Side-chain choices for a minibinder against a fungal thioesterase domain

The target is a thioesterase domain-containing protein from Mortierellaceae. Its binding site combines strands, helices and loops, with hydrophobic side chains lying among polar and charged ones.

Target sequence: MGTRVDGLGAGVCYENDETPPEETVTPTSLHPLQTFLRIHHGSSTCRNRGAHFLHAKVVDADEDGAVFEYTVQPEDRNFTNNFHGGAIAALIDNLSTAAMFTRERKHFLMGGVSTDLHVTYVGASTVGDVLLVECRATKVGAGLANLSTTIRDKKSGRVIATSTHTKFNTDSRYAPGSRL

Starting 67-residue minibinder: PIELSPEQREAQREFTAALRRLYAADEEDRRAAGISPSFRQRLSERQLPLLQEVLDAMLRFNFLLNN

In silico complex, binder last:
Amino acid sequence: MGTRVDGLGAGVCYENDETPPEETVTPTSLHPLQTFLRIHHGSSTCRNRGAHFLHAKVVDADEDGAVFEYTVQPEDRNFTNNFHGGAIAALIDNLSTAAMFTRERKHFLMGGVSTDLHVTYVGASTVGDVLLVECRATKVGAGLANLSTTIRDKKSGRVIATSTHTKFNTDSRYAPGSRL
Amino acid sequence: PIELSPEQREAQREFTAALRRLYAADEEDRRAAGISPSFRQRLSERQLPLLQEVLDAMLRFNFLLNN
């Protein structure tokens, strides 16, 4: 019943069922930003590892949290074929931030910036594993937000990772019209 | 204060629009069910796709803010 990851619009990089190309040996024109673009380059459309987080699907939510389904992608693997710890941290960073928006709030309208991201790597997972990522907004105050995440293998229920994530509100850094 | 570029403003508008659609649907569902706006509950089946749109727009906006 599920369509293809409907992040097709979000993952607009590729029309076919092939995985996105591995990072090419040809760098972007902005060499100093190459590593950042490999992790987080939605604006270059089709060639970055950061865009793969658009494959996370919202499967449940309440007023203070959300559960996402995420299938470990080929670009997530490390040299031992496991879900790379840095990629897990990036997934948590992005999804826990989204969990602040399950209800309307007065603060963190611009998403804030992380002051701390602590990840405990509990179990291994590999390409093709389907994970449930449960994120909680423990507190969203005027200055700080405290978020927590637990990642479990969907099939076995085994814990893959846990996290605490503290964000600092940056709304005041932007012109008032920009925050709307 | 920081001013957003035209591309960043467009992504921010899309993110804001997605949020407005989610929250409007939530208010409508609560009103139709007789639930107080202050009562917190599980998001409805029709709200989950709207939260998905929020996630997708947020990811694009955050990327542009950090680059």

All structures here are computed, and every statement about binding is a prediction from a modeled interface, not a measurement. Each round changes the working design, the best binder so far, and is compared with it. Changes carry forward only where stated.

What happens with leucine in place of Phe15 in the binder's first helix and methionine in place of Leu48 in its second? The pair is predicted to destabilize the complex. Position 15 trades target Phe101 for Leu180, while position 48 adds target Ala61 to its Asp60 contact. Losing aromatic packing may matter, but this round cannot apportion blame.

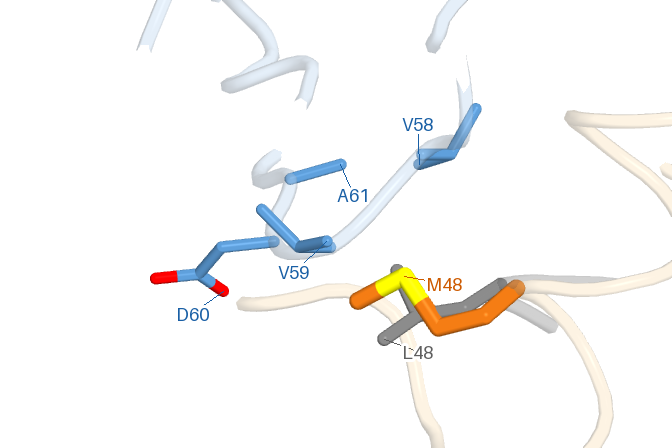
Methionine in place of Leu48 near target Val58 to Ala61, with the old side chain gray, the new orange and target residues blue. Throughout, dashed lines are the polar contacts of just the one model drawn; the text goes by what most predictions agree on, which may be fewer bonds.

How does serine in place of Leu19, in the first helix, fare? It is predicted to be tolerated. Leucine rests against target Phe101 and serine makes no lasting contact, so that packing appears dispensable.

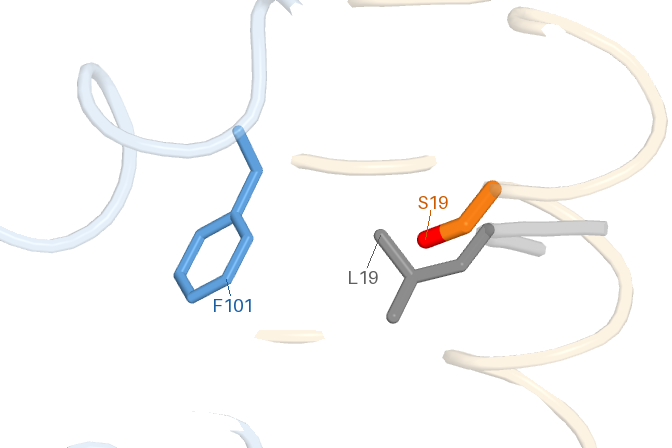
Serine in place of Leu19, with target Phe101.

What about alanine in place of Gln12, in the same helix? Predicted binding hardly moves. The hydrogen bond to target Ser178's backbone disappears and contact with Leu180 fades, but binder Leu4 gains a backbone hydrogen bond to Ser178, perhaps compensating.

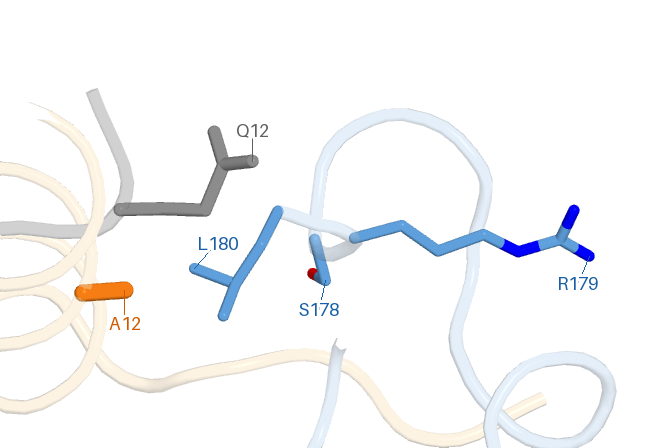
Alanine in place of Gln12, with target Ser178 and Leu180.

Does isoleucine in place of Leu55, in the second helix, matter? The variant is expected to bind about as well. It keeps target Phe68 and exchanges Leu95 for Ala98, suggesting that either hydrophobic shape fits.

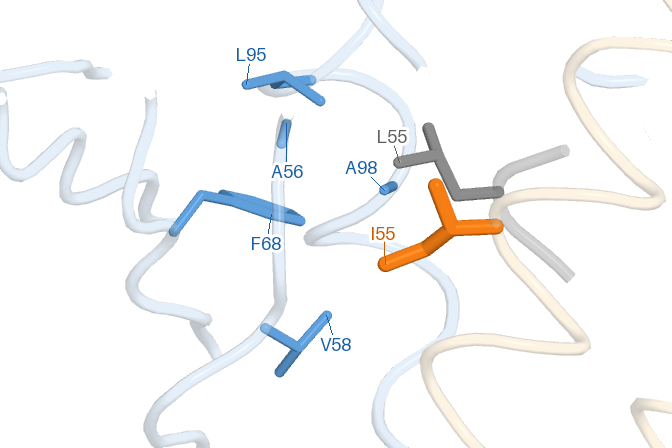
Isoleucine in place of Leu55, with target Phe68, Leu95 and Ala98.

What follows from phenylalanine in place of Leu51, a turn away? This change is predicted to stabilize the complex and joins the working design. Leucine touches target Val58 and Thr102; the ring also reaches Ala66, Phe68 and Ala98, probably filling a hydrophobic pocket more completely.

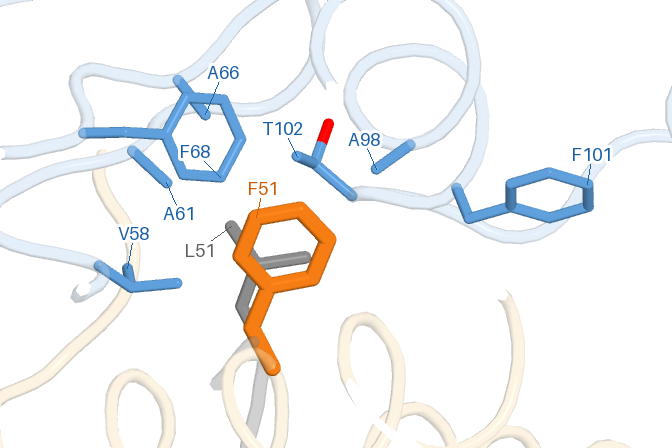
Phenylalanine in place of Leu51, with target Val58, Ala66, Phe68, Ala98 and Thr102.

How do lysine in place of Tyr23 and glutamine in place of Leu59, one in each helix, fare? Together they are predicted to be damaging. Lysine forms a salt bridge with target Glu104 but loses tyrosine's hydrogen bonds to the Phe101 and Arg103 backbone. Glutamine keeps target Phe53 but loses Leu54 and Asn94. Either loss could be responsible.

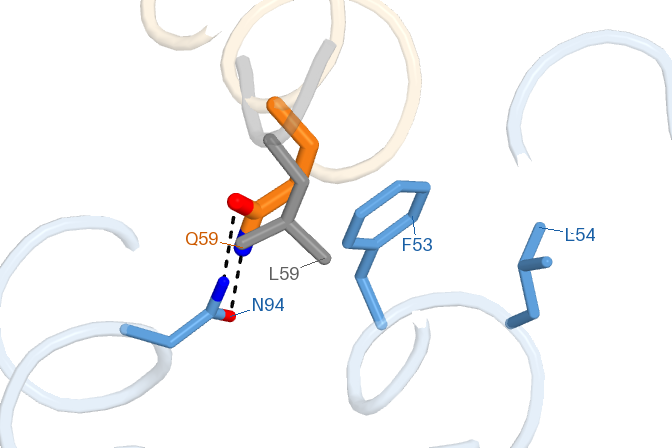
Glutamine in place of Leu59, with target Phe53, Leu54 and Asn94.

What does serine in place of Leu22 do in the first helix? The result is expected to be a weaker binder. Leucine only grazes target Phe101 and Thr102, yet with serine these contacts vanish and binder Phe51 shifts from target Ala66 and Ala98 toward Phe101. Leucine may brace the surrounding packing.

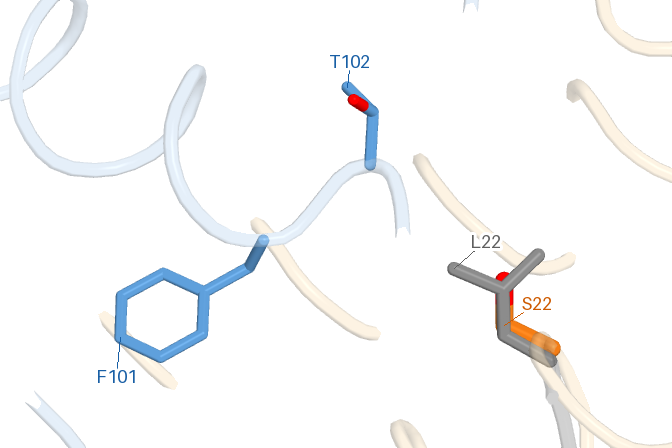
Serine in place of Leu22, with target Phe101 and Thr102.

What if the connecting loop carries phenylalanine in place of Leu43 and proline in place of Glu45? The pair is predicted to be tolerated. Position 43 adds target Thr102 and keeps its backbone hydrogen bond with Ala61, which needs no particular side chain. Position 45 has no persistent target contact either way.

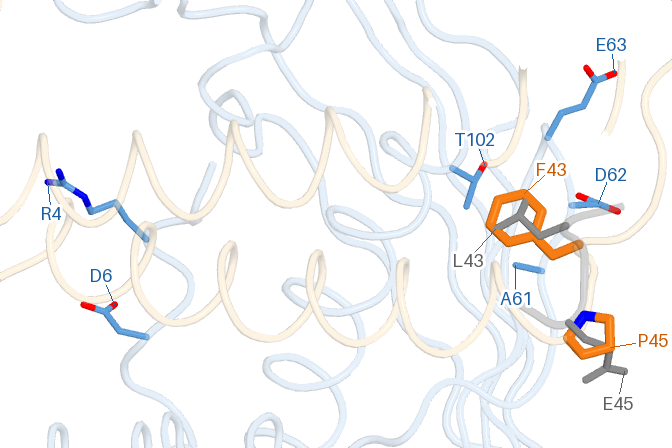
Phenylalanine in place of Leu43 and proline in place of Glu45, with target Ala61, Asp62 and Thr102.

How does methionine in place of Leu48 behave alone? This variant is predicted to bind more weakly. Methionine adds target Val58 and Val59 to leucine's Asp60 and Ala61, so the contacts do not explain the decline.

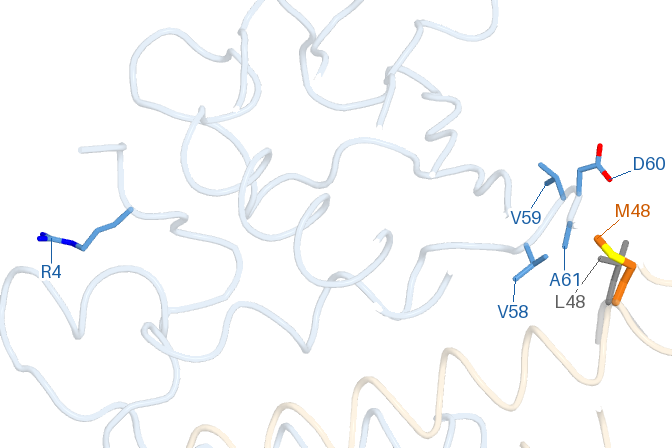
Methionine in place of Leu48, with target Val58 to Ala61.

What comes of tyrosine in place of Phe63, late in the second helix? Predicted stability stays about the same. Phenylalanine lies against target His41, whereas tyrosine finds no steady partner, suggesting that this contact contributes little.

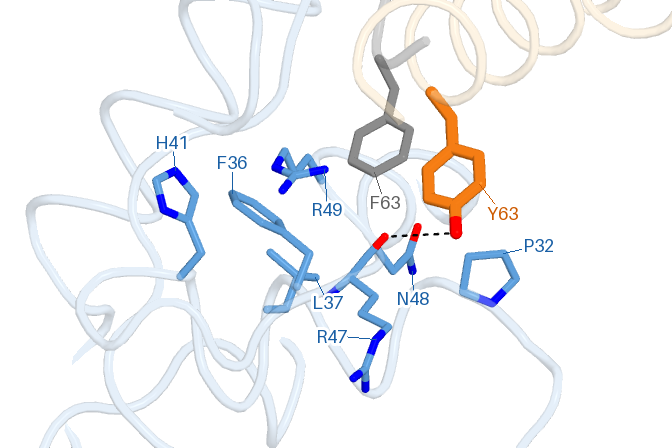
Tyrosine in place of Phe63, with target Phe36, His41 and Arg49.

And serine in place of Gln12? The change is predicted to be damaging. The shorter side chain merely brushes target Ser178, losing the hydrogen bond to its backbone. Alanine also loses that bond without a predicted penalty, so the difference may lie in that variant's compensating bond or its earlier background.

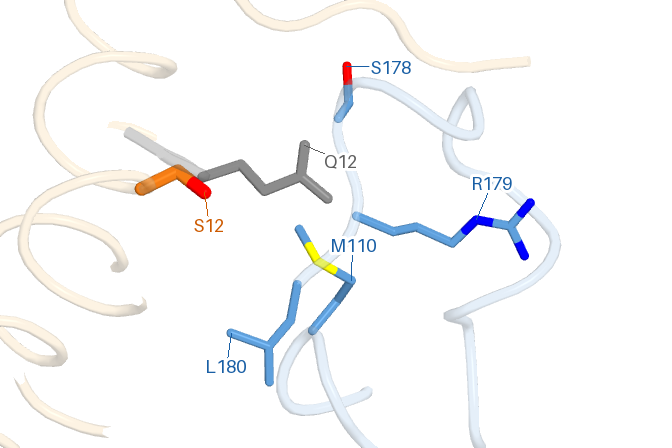
Serine in place of Gln12, with target Met110 and Ser178.

What is the effect of leucine in place of Gln52, in the second helix? It is predicted to destabilize the complex severely. Glutamine hydrogen-bonds to the backbone of target Ala56 and Val58. Leucine still touches Val58 but cannot make these bonds, probably leaving polar groups at the strand edge unsatisfied.

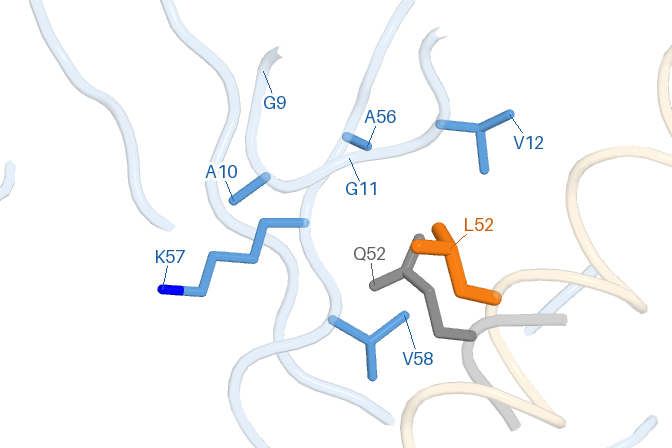
Leucine in place of Gln52, with target Ala56, Lys57 and Val58.

How does tryptophan in place of Phe51 compare? The variant is expected to be a far weaker binder. The ring meets the same target residues, but binder Leu48, Gln52 and Leu59 lose packing against target Ala61, Val58 and Leu54, respectively. Tryptophan may overfill the pocket and push its neighbors away.

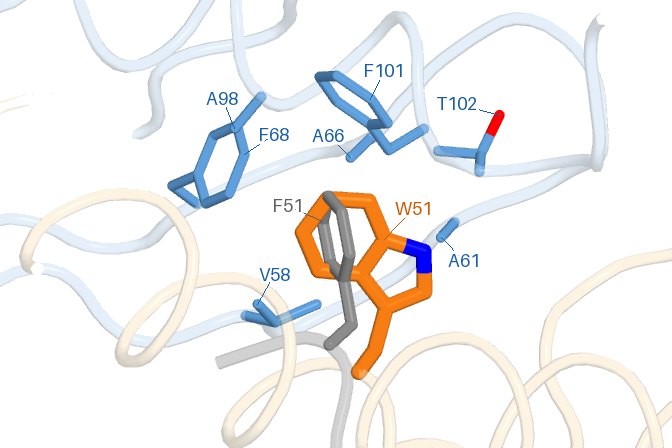
Tryptophan in place of Phe51, with target Val58, Phe68 and Ala98.

What happens with arginine in place of Leu19? The binder is predicted to bind more tightly and becomes the working design. Arginine keeps target Phe101, reaches Leu109 and hydrogen-bonds to its backbone. A long stem with a polar tip seems to suit this spot.

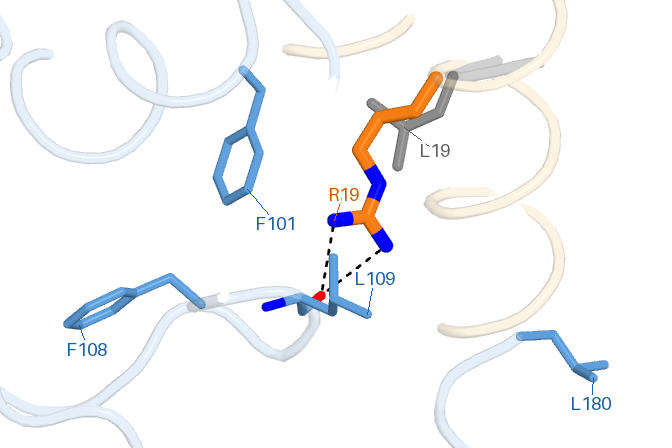
Arginine in place of Leu19, with target Phe101 and Leu109.

What about phenylalanine in place of Tyr23 with valine in place of Arg60, in the second helix? Little change in binding is predicted. Phenylalanine loses tyrosine's hydrogen bonds but stays against target Arg103 and Glu104, hinting that the ring matters more than the hydroxyl. Valine gives up target Leu33 and Phe36 and only skims Pro32.

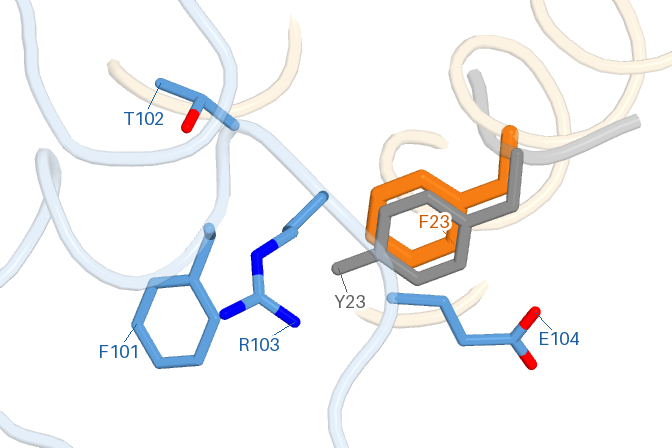
Phenylalanine in place of Tyr23, with target Phe101, Arg103 and Glu104.

How do glutamine in place of Asp26, in the first helix, and valine in place of Phe39, in the loop, fare? They are predicted to be advantageous, and both enter the working design. Where aspartate has no steady contact, glutamine hydrogen-bonds to target Thr102's backbone. Position 39 still only grazes target Glu63, but binder Gln41 gains a backbone hydrogen bond with that residue. The new bonds may help, though neither change is tested alone.

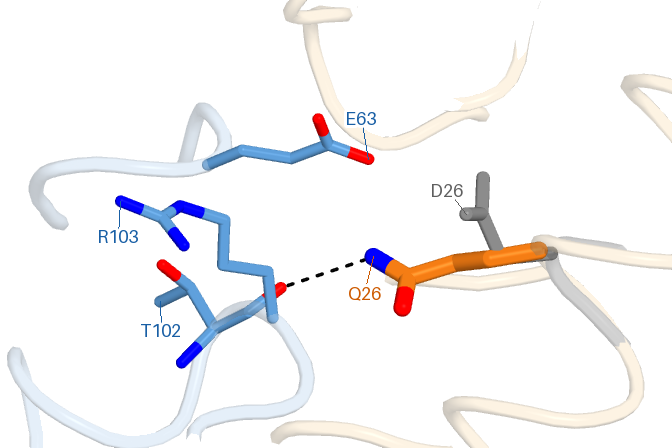
Glutamine in place of Asp26, with target Glu63, Thr102 and Arg103.

What does tyrosine in place of Arg19 do? Weaker binding is predicted. Tyrosine touches target Leu109 but loses both the bond to its backbone and the Phe101 contact, presumably because a rigid ring cannot follow arginine's path.

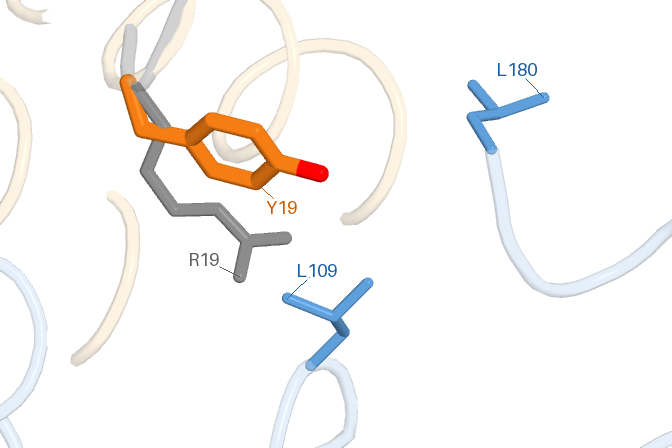
Tyrosine in place of Arg19, with target Leu109 and Leu180 and the old binder laid onto the new pose.

Does leucine in place of Arg40, in the loop, alter binding? It is predicted to be tolerated. Packing against target Glu63 and Arg103 persists, and losing the salt bridge to target Asp64 may be offset by removing a positive charge near Arg103.

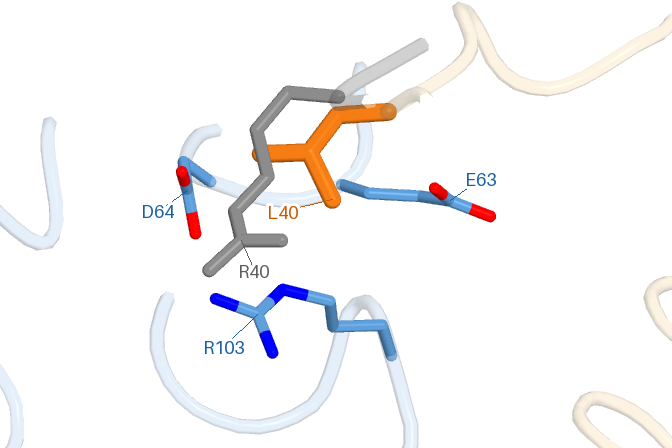
Leucine in place of Arg40, with target Glu63, Asp64 and Arg103.

The best design of the series carries Arg19, Gln26, Val39 and Phe51 and is predicted to bind far more tightly than the start, with a confidently modeled interface: PIELSPEQREAQREFTAARRRLYAAQEEDRRAAGISPSVRQRLSERQLPLFQEVLDAMLRFNFLLNN

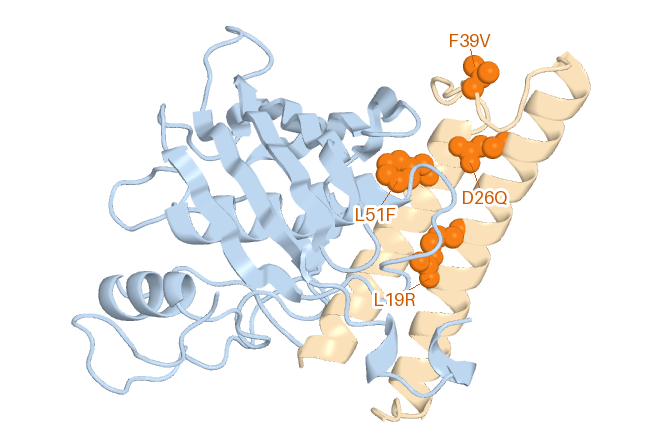
The final complex, with the target pale blue, the binder pale orange and side chains that differ from the start as orange spheres.

The predictions favor a fitted hydrophobic center surrounded by hydrogen bonds to the target's backbone. Binder position 51 does best with phenylalanine, between target Val58, Phe68 and Ala98, while position 55 accepts leucine or isoleucine. Around them, the models favor glutamine at 52 for target Ala56 and Val58, arginine at 19 for target Leu109, and glutamine at 26, tested only alongside valine at 39, for target Thr102.

They also favor keeping binder Leu22 and Leu48 and, less certainly, Gln12, Phe15, Leu59 and an aromatic ring at 23. Binder positions 40, 43, 45, 60 and 63 appear more forgiving. The largest predicted penalties, and so the choices most worth avoiding, come from an oversized ring at 51 and a side chain at 52 that cannot hydrogen-bond.